Fitting a nanobody to a Rad60/SUMO-like domain

This site asks a binder to cover nonpolar side chains while finding partners for the acidic groups and exposed backbone beside them, which are costly to take out of water. The target is a Rad60/SUMO-like domain-containing protein from the IRL clade, and the binder is a 113-residue nanobody. All structures and binding effects here, however plausible, are computed rather than measured.

Target sequence: MSNMASNDDKLASKGKSLVKAEDDGIVYVKISIKGLDGRELFFKVNQDKFLVRAFKKYCEEMELEYHTMQFLLDDGQRIRGEHQTPKMLNVENGAEITAANPQTGGGGPTL

Starting nanobody: QVQLQESGGGLVQAGGSLRLSCAASGNISIIGRMGWYRQAPGKEREFVAAIFSNDIIFYADSVKGRFTISRDNAKNTVYLQMNSLKPEDTAVYYCASLRRNYWGQGTQVTVSS

This is the structural model for those sequences.
Amino acid sequence: MSNMASNDDKLASKGKSLVKAEDDGIVYVKISIKGLDGRELFFKVNQDKFLVRAFKKYCEEMELEYHTMQFLLDDGQRIRGEHQTPKMLNVENGAEITAANPQTGGGGPTL
Amino acid sequence: QVQLQESGGGLVQAGGSLRLSCAASGNISIIGRMGWYRQAPGKEREFVAAIFSNDIIFYADSVKGRFTISRDNAKNTVYLQMNSLKPEDTAVYYCASLRRNYWGQGTQVTVSS
């Protein structure tokens, strides 16, 4: 996924989008992954595939160690990337997932 | 229109405390992901603290134990309590609504030694 740039624009604020199968019969969801440092990448992901591939790609591009990172929904729920798909999490087009390193953060219950 | 408005910055001696406030106006709710960032002259903006709607909180290592993020949903306001301030904390502090990518204008915090 290229760094599509429009990371600050209306993508996150649109929030809701109708999801349709494309010509290959696969339903894709467009998401963003954004670090707490503000670095953001956009992904077009198969709604039936585990999110781990996108998470690892984000870490690779951002020079982060995948296993040091948490990926969170808007409400702070942690995503288990090896076990959860966009469909399972009811993730829609325009969803933004937060990448956070618990070693640099984590007030509340985790610290 | 919609605004995030920071207040509470100022000049303080090392070891002192400040409390920043971020009031959301218009139809903006602070229930979503909110954060504080800072930028010192000549440096890139850096993360300070974030709070999610389920009250999960993250801090930068440099402020953990000294800063506390909180919010008051009734006042539609997010706070940053800054204790044990150091000269390295000198910066313009920005409040942000992270999902909607809204930013305040910033408030200056200057910590003198």

Numbering is sequential along each chain and follows no antibody scheme. In the starting model, the binder's F52 and F58 lie against a target surface that includes L36, L72, T98 and A100. Binder N54 hydrogen-bonds to the target loop at D75, while binder R33 and R99 meet the acidic side chains nearby. Each candidate makes one change to the reference, the best design so far, which is initially the starting nanobody.

1. Does R99V, in CDR3, give the binder better predicted affinity than the reference has? No, about equal affinity. Arginine rests against target D74 and forms a salt bridge with it, whereas valine keeps the contact without the charge. The salt bridge therefore seems to add little in this setting, and the reference keeps R99.

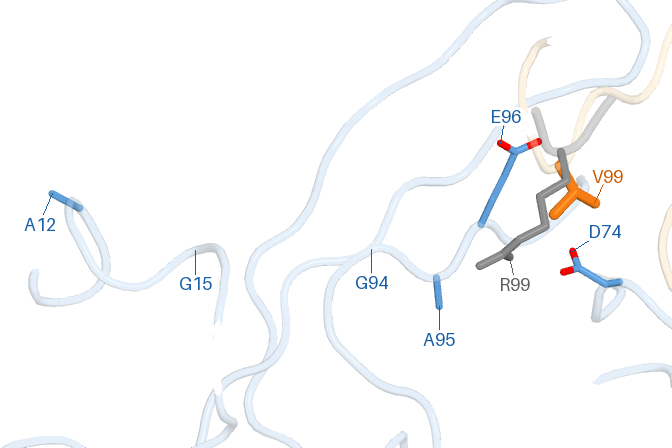
R99V, with the old side chain in gray, the new one in orange, and target residues including D74 and E96 in blue. These views use one predicted model apiece and draw its polar contacts as dashes; only those that persist from model to model count as bonds in the text.

2. Is I56V, in CDR2, predicted to be a help, a hindrance or neither for binding? A help. Valine is one carbon smaller than isoleucine, and both only graze target G76, so the contacts do not explain the gain. This candidate becomes the reference.

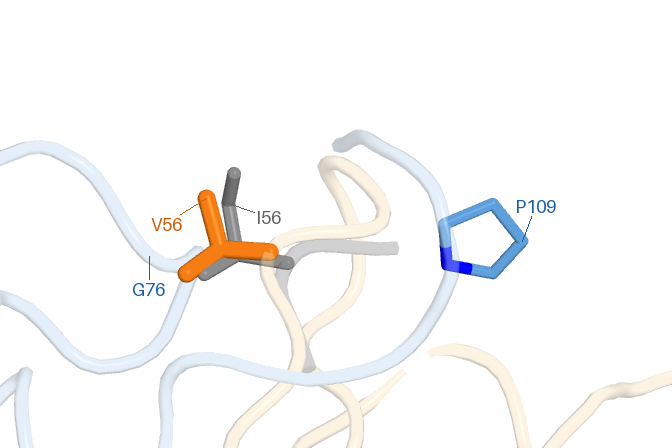
I56V, shown with target G76 and P109.

3. Does F58L, in CDR2, leave predicted binding better or worse than in the reference? Far worse. Phenylalanine lies against target L36, L72, A100, P102 and G105, a largely nonpolar patch. With leucine, the binder has no reliable placement on the target. Leucine is also hydrophobic, which suggests that the broad, flat shape of the ring matters here. F58 stays.

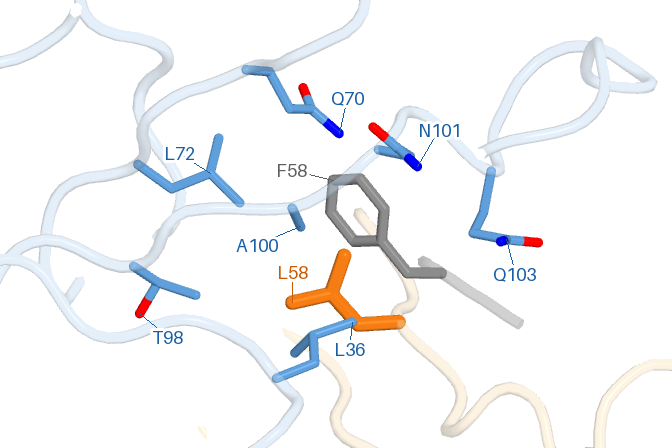
F58L, with target residues including L36, L72 and A100.

4. Is F52Y, in CDR2, likely to hurt the interaction? Yes, it is predicted to hurt it badly. Phenylalanine fits against target L72, D75, G76 and T98, but the tyrosine candidate yields no trustworthy bound structure. The only addition is a hydroxyl, which may lack room or a hydrogen-bond partner. The reference keeps F52.

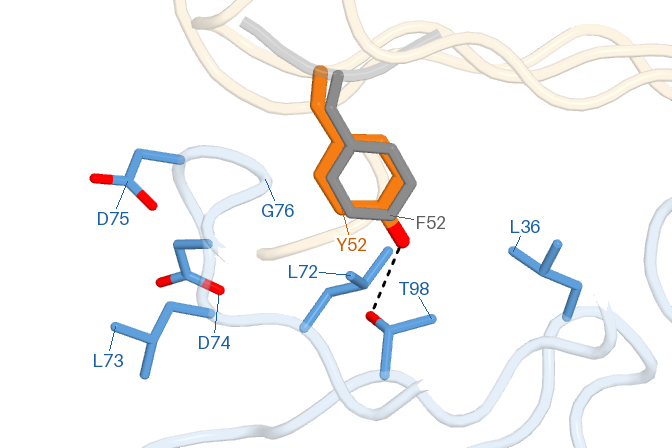
F52Y, with target residues including L72, D75, G76 and T98.

5. Does R33K, in CDR1, improve on the reference's predicted affinity? Yes, it does. In the reference, arginine forms a salt bridge with target E96 and a hydrogen bond with T98. Lysine keeps these and adds a salt bridge with D74, so its compact charged tip may sit better between the acids. That reading is tentative, because arginine also reaches D74 in the starting model. K33 is carried forward with V56.

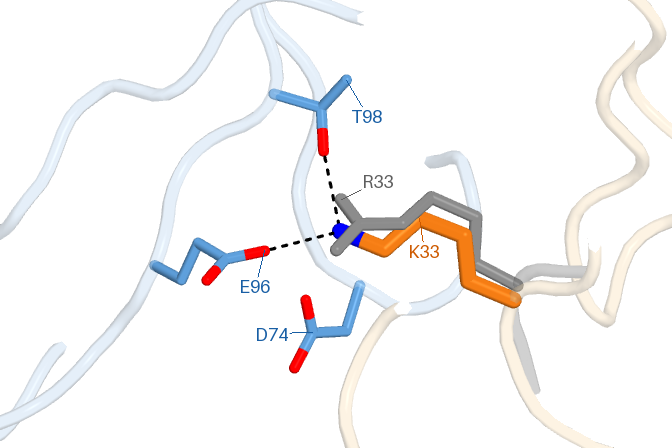
R33K, shown with target D74, E96 and T98.

6. What is the verdict on N54Y, in CDR2: a help, a hindrance or neither? A large hindrance to predicted binding. Asparagine nestles against target D75 and G76, hydrogen-bonding to their backbone through its side chain and to that of D75 through its own backbone. Tyrosine leaves the binding arrangement uncertain. Its long ring probably cannot copy the close fit of a small amide, and N54 stays.

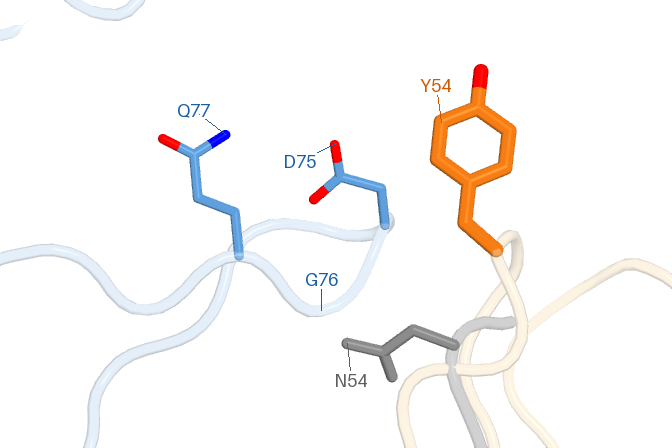
N54Y, shown with target D75, G76 and Q77.

7. With F52L, is the binder expected to hold the target better or worse than the reference does? Far worse. The ring's contacts with target L72, D75, G76 and T98 give way to a complex too uncertain to interpret. Leucine preserves the nonpolar character but perhaps covers too little of this surface. The change is dropped.

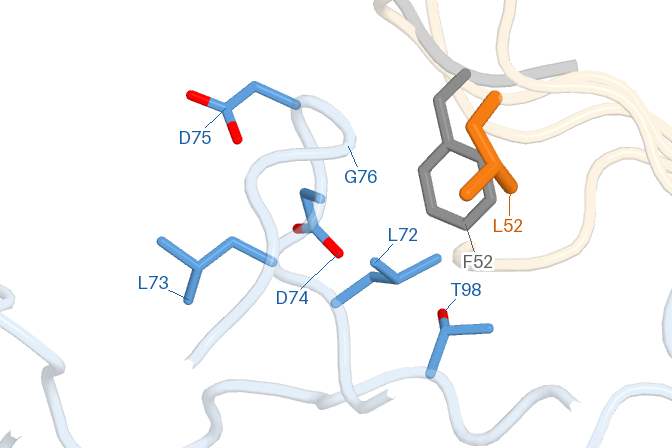
F52L, with target L72 through G76 and T98.

8. Should F52D be expected to harm the interaction? Yes, the computed harm is severe. No dependable bound arrangement emerges. Aspartate removes the ring that covers target L72 and would bring a negative charge near D74 and D75. Repulsion may add to the damage, although uncharged replacements also fare very poorly. The reference is unchanged.

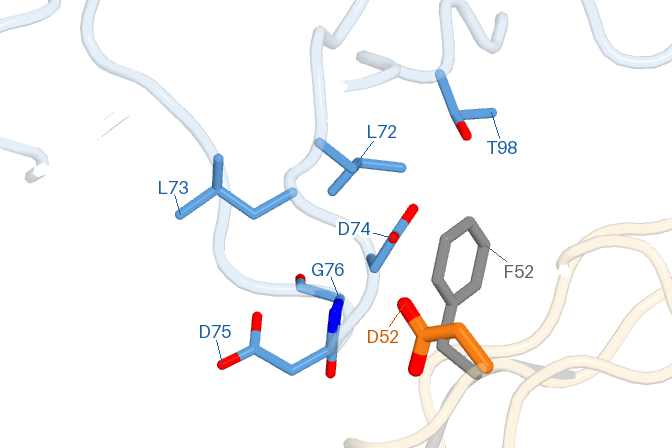
F52D laid onto the earlier design's pose, with target residues including L72, D74 and D75.

9. Does F58T give better predicted affinity than the reference has? No, much poorer affinity. Here phenylalanine covers target L36, L72, A100, N101 and P102, while the threonine candidate cannot be placed with any certainty. A short, partly polar side chain presumably leaves much of that patch bare, consistent with the result for leucine. F58 is retained.

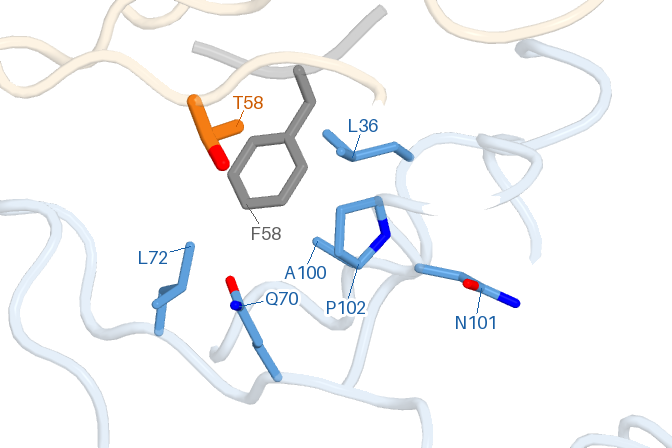
F58T, with target residues including L36, L72, A100 and P102.

10. Does S53F, in CDR2, help modelled binding, hinder it or do neither? It hinders it greatly. Serine hydrogen-bonds to the backbone of target D75, whereas phenylalanine only leans against that residue. The binder's neighboring N54 also loses its hydrogen bond to the backbone of target G76. Added bulk appears to be a poor exchange for these polar links, so S53 stays.

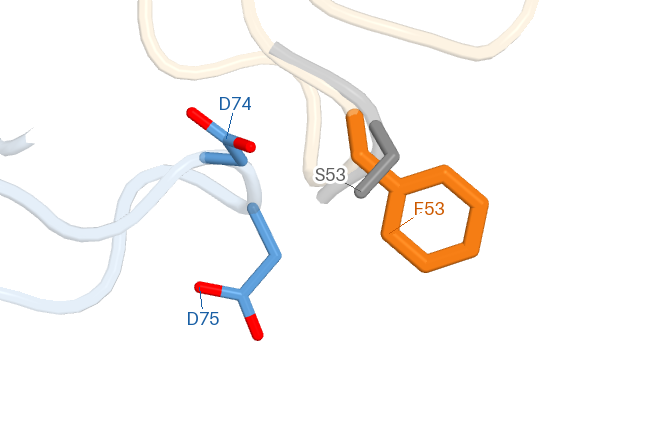
S53F, shown with target D74 and D75.

11. Does F58W leave computed binding better or worse than in the reference? Worse. Tryptophan still touches target L72, A100 and P102, but trades L36 and N101 for Q70 and G105. Binder S53 shifts its hydrogen bonding from target D75 to D74, binder N54 loses its hydrogen bonds to D75, and binder V56 settles against G76. The larger ring seems to fit the patch at the cost of disturbing the rest of CDR2. The reference keeps F58.

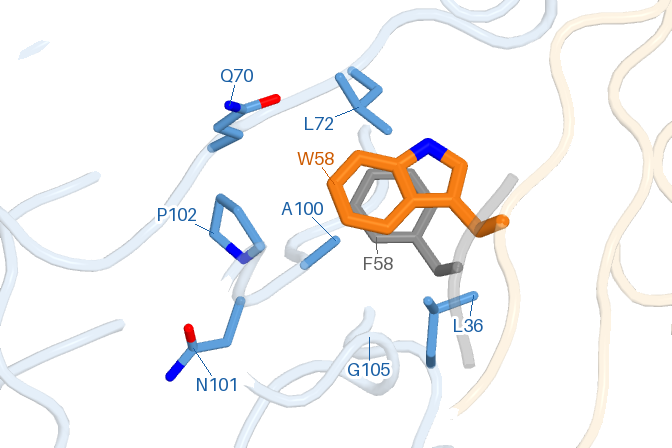
F58W, with target residues including L36, Q70, L72, A100 and P102.

12. Is S53W likely to hurt the interaction with the target? Yes, the prediction is far poorer. The hydroxyl that bonds to the backbone of target D75 is gone, and no convincing complex takes shape. As with phenylalanine, a large ring probably suits this spot less well than a small polar group does. The change is set aside.

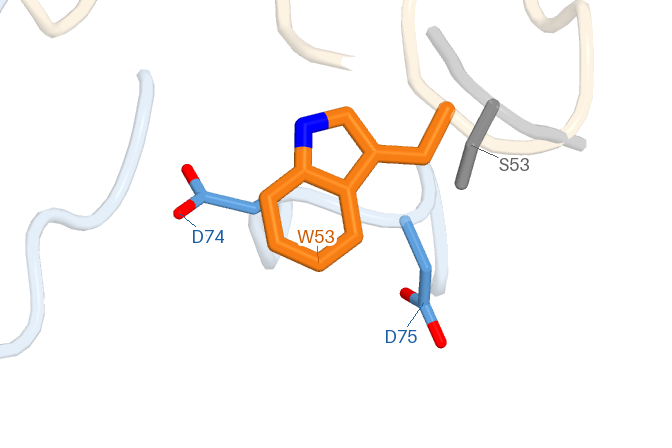
S53W, shown with target D74 and D75.

13. Does N54I raise predicted affinity above that of the reference? No, it lowers it. Isoleucine keeps the backbone-to-backbone hydrogen bond with target D75 and still lies against D75 and G76, but it cannot make asparagine's side-chain hydrogen bonds. New contacts from binder F47 to target G105 and from binder V56 to target G76 apparently fail to compensate. N54 remains.

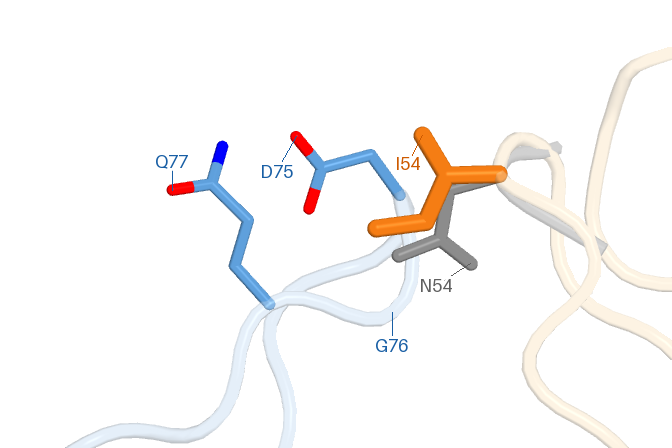
N54I, shown with target D75, G76 and Q77.

14. Would F52I be a help, a hindrance or neither? A major hindrance to predicted binding. Where phenylalanine sits closely against target L72, D75, G76 and T98, isoleucine merely brushes L36, L72, L73, D74 and T98. The binder shifts, and its N54 loses the hydrogen bonds to D75 and G76. Binder V56 now meets G76, and the backbone of binder L98 and R99 bonds to target K34. The ring may thus help hold CDR2 in register, and F52 is kept.

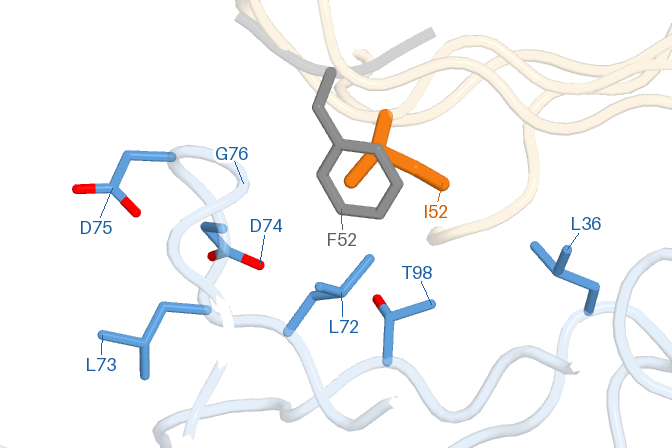
F52I, with target L36, L72 through G76, and T98.

15. Does R100G, in CDR3, leave predicted binding better or worse than in the reference? Better. Neither arginine nor glycine makes a lasting contact with the target here, so the contacts offer no explanation. Glycine's backbone freedom might let the loop settle more easily, but that is conjecture. G100 joins K33 and V56 in the reference.

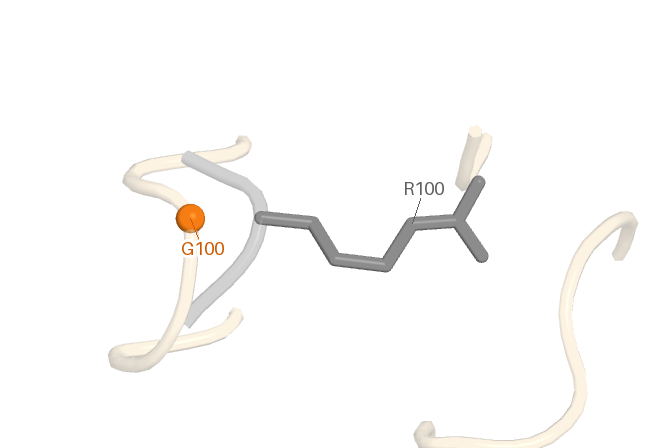
R100G, with no target residue close enough to be drawn.

16. Is G32L, in CDR1, likely to hurt the interaction? No, it is predicted to help. Glycine has no persistent contact, whereas leucine rests against target D74. Binder K33 exchanges its salt bridge with target E96 for a hydrogen bond to that residue's backbone, and the backbone of binder G100 gains a hydrogen bond to E96. The benefit may come from the added packing, the rearranged polar contacts or both. L32 is carried forward.

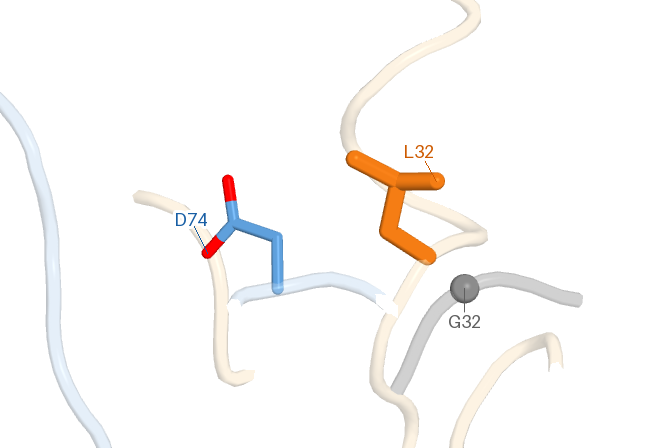
G32L, shown with target D74.

The best design overall combines G32L, R33K, I56V and R100G. It is predicted to bind far better than the starting nanobody, and its interface is modelled with confidence.

Final nanobody: QVQLQESGGGLVQAGGSLRLSCAASGNISIILKMGWYRQAPGKEREFVAAIFSNDVIFYADSVKGRFTISRDNAKNTVYLQMNSLKPEDTAVYYCASLRGNYWGQGTQVTVSS

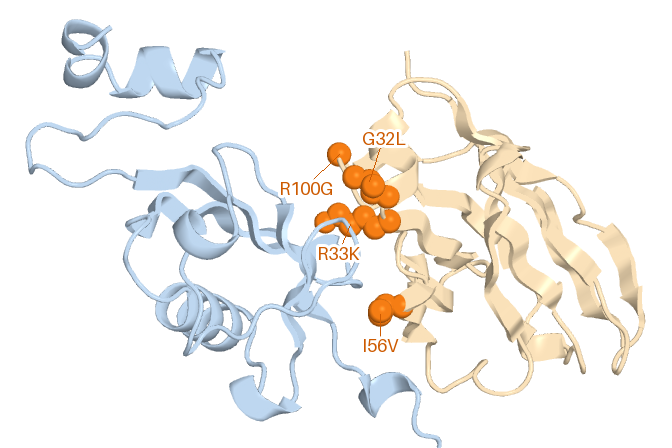
The whole final complex, with the target in pale blue, the binder in pale orange and the side chains that differ from the start as orange spheres.

For this target, the predictions favor phenylalanine at binder positions 52 and 58. F52 covers target L72, T98 and the loop at D75 and G76, while F58 covers L36, L72, A100 and P102. Beside the rings, they favor small polar side chains, S53 and N54, that can hydrogen-bond to the loop's backbone. The framework also contributes, with binder Y37 and F47 on target L36 and binder D61 on target T104, although no candidate tests these positions.

Near the target's acidic D74 and E96, the predictions favor lysine over arginine at binder position 33 and leucine over glycine at 32. Binder R99 forms salt bridges with these acids in the final model, though valine does about as well in the starting design. Valine at 56 and glycine at 100 are also preferred, for reasons the contacts leave open. The changes to avoid, on these predictions, are smaller, larger or more polar replacements for the phenylalanines, bulky rings at 53, and loss of the amide at 54.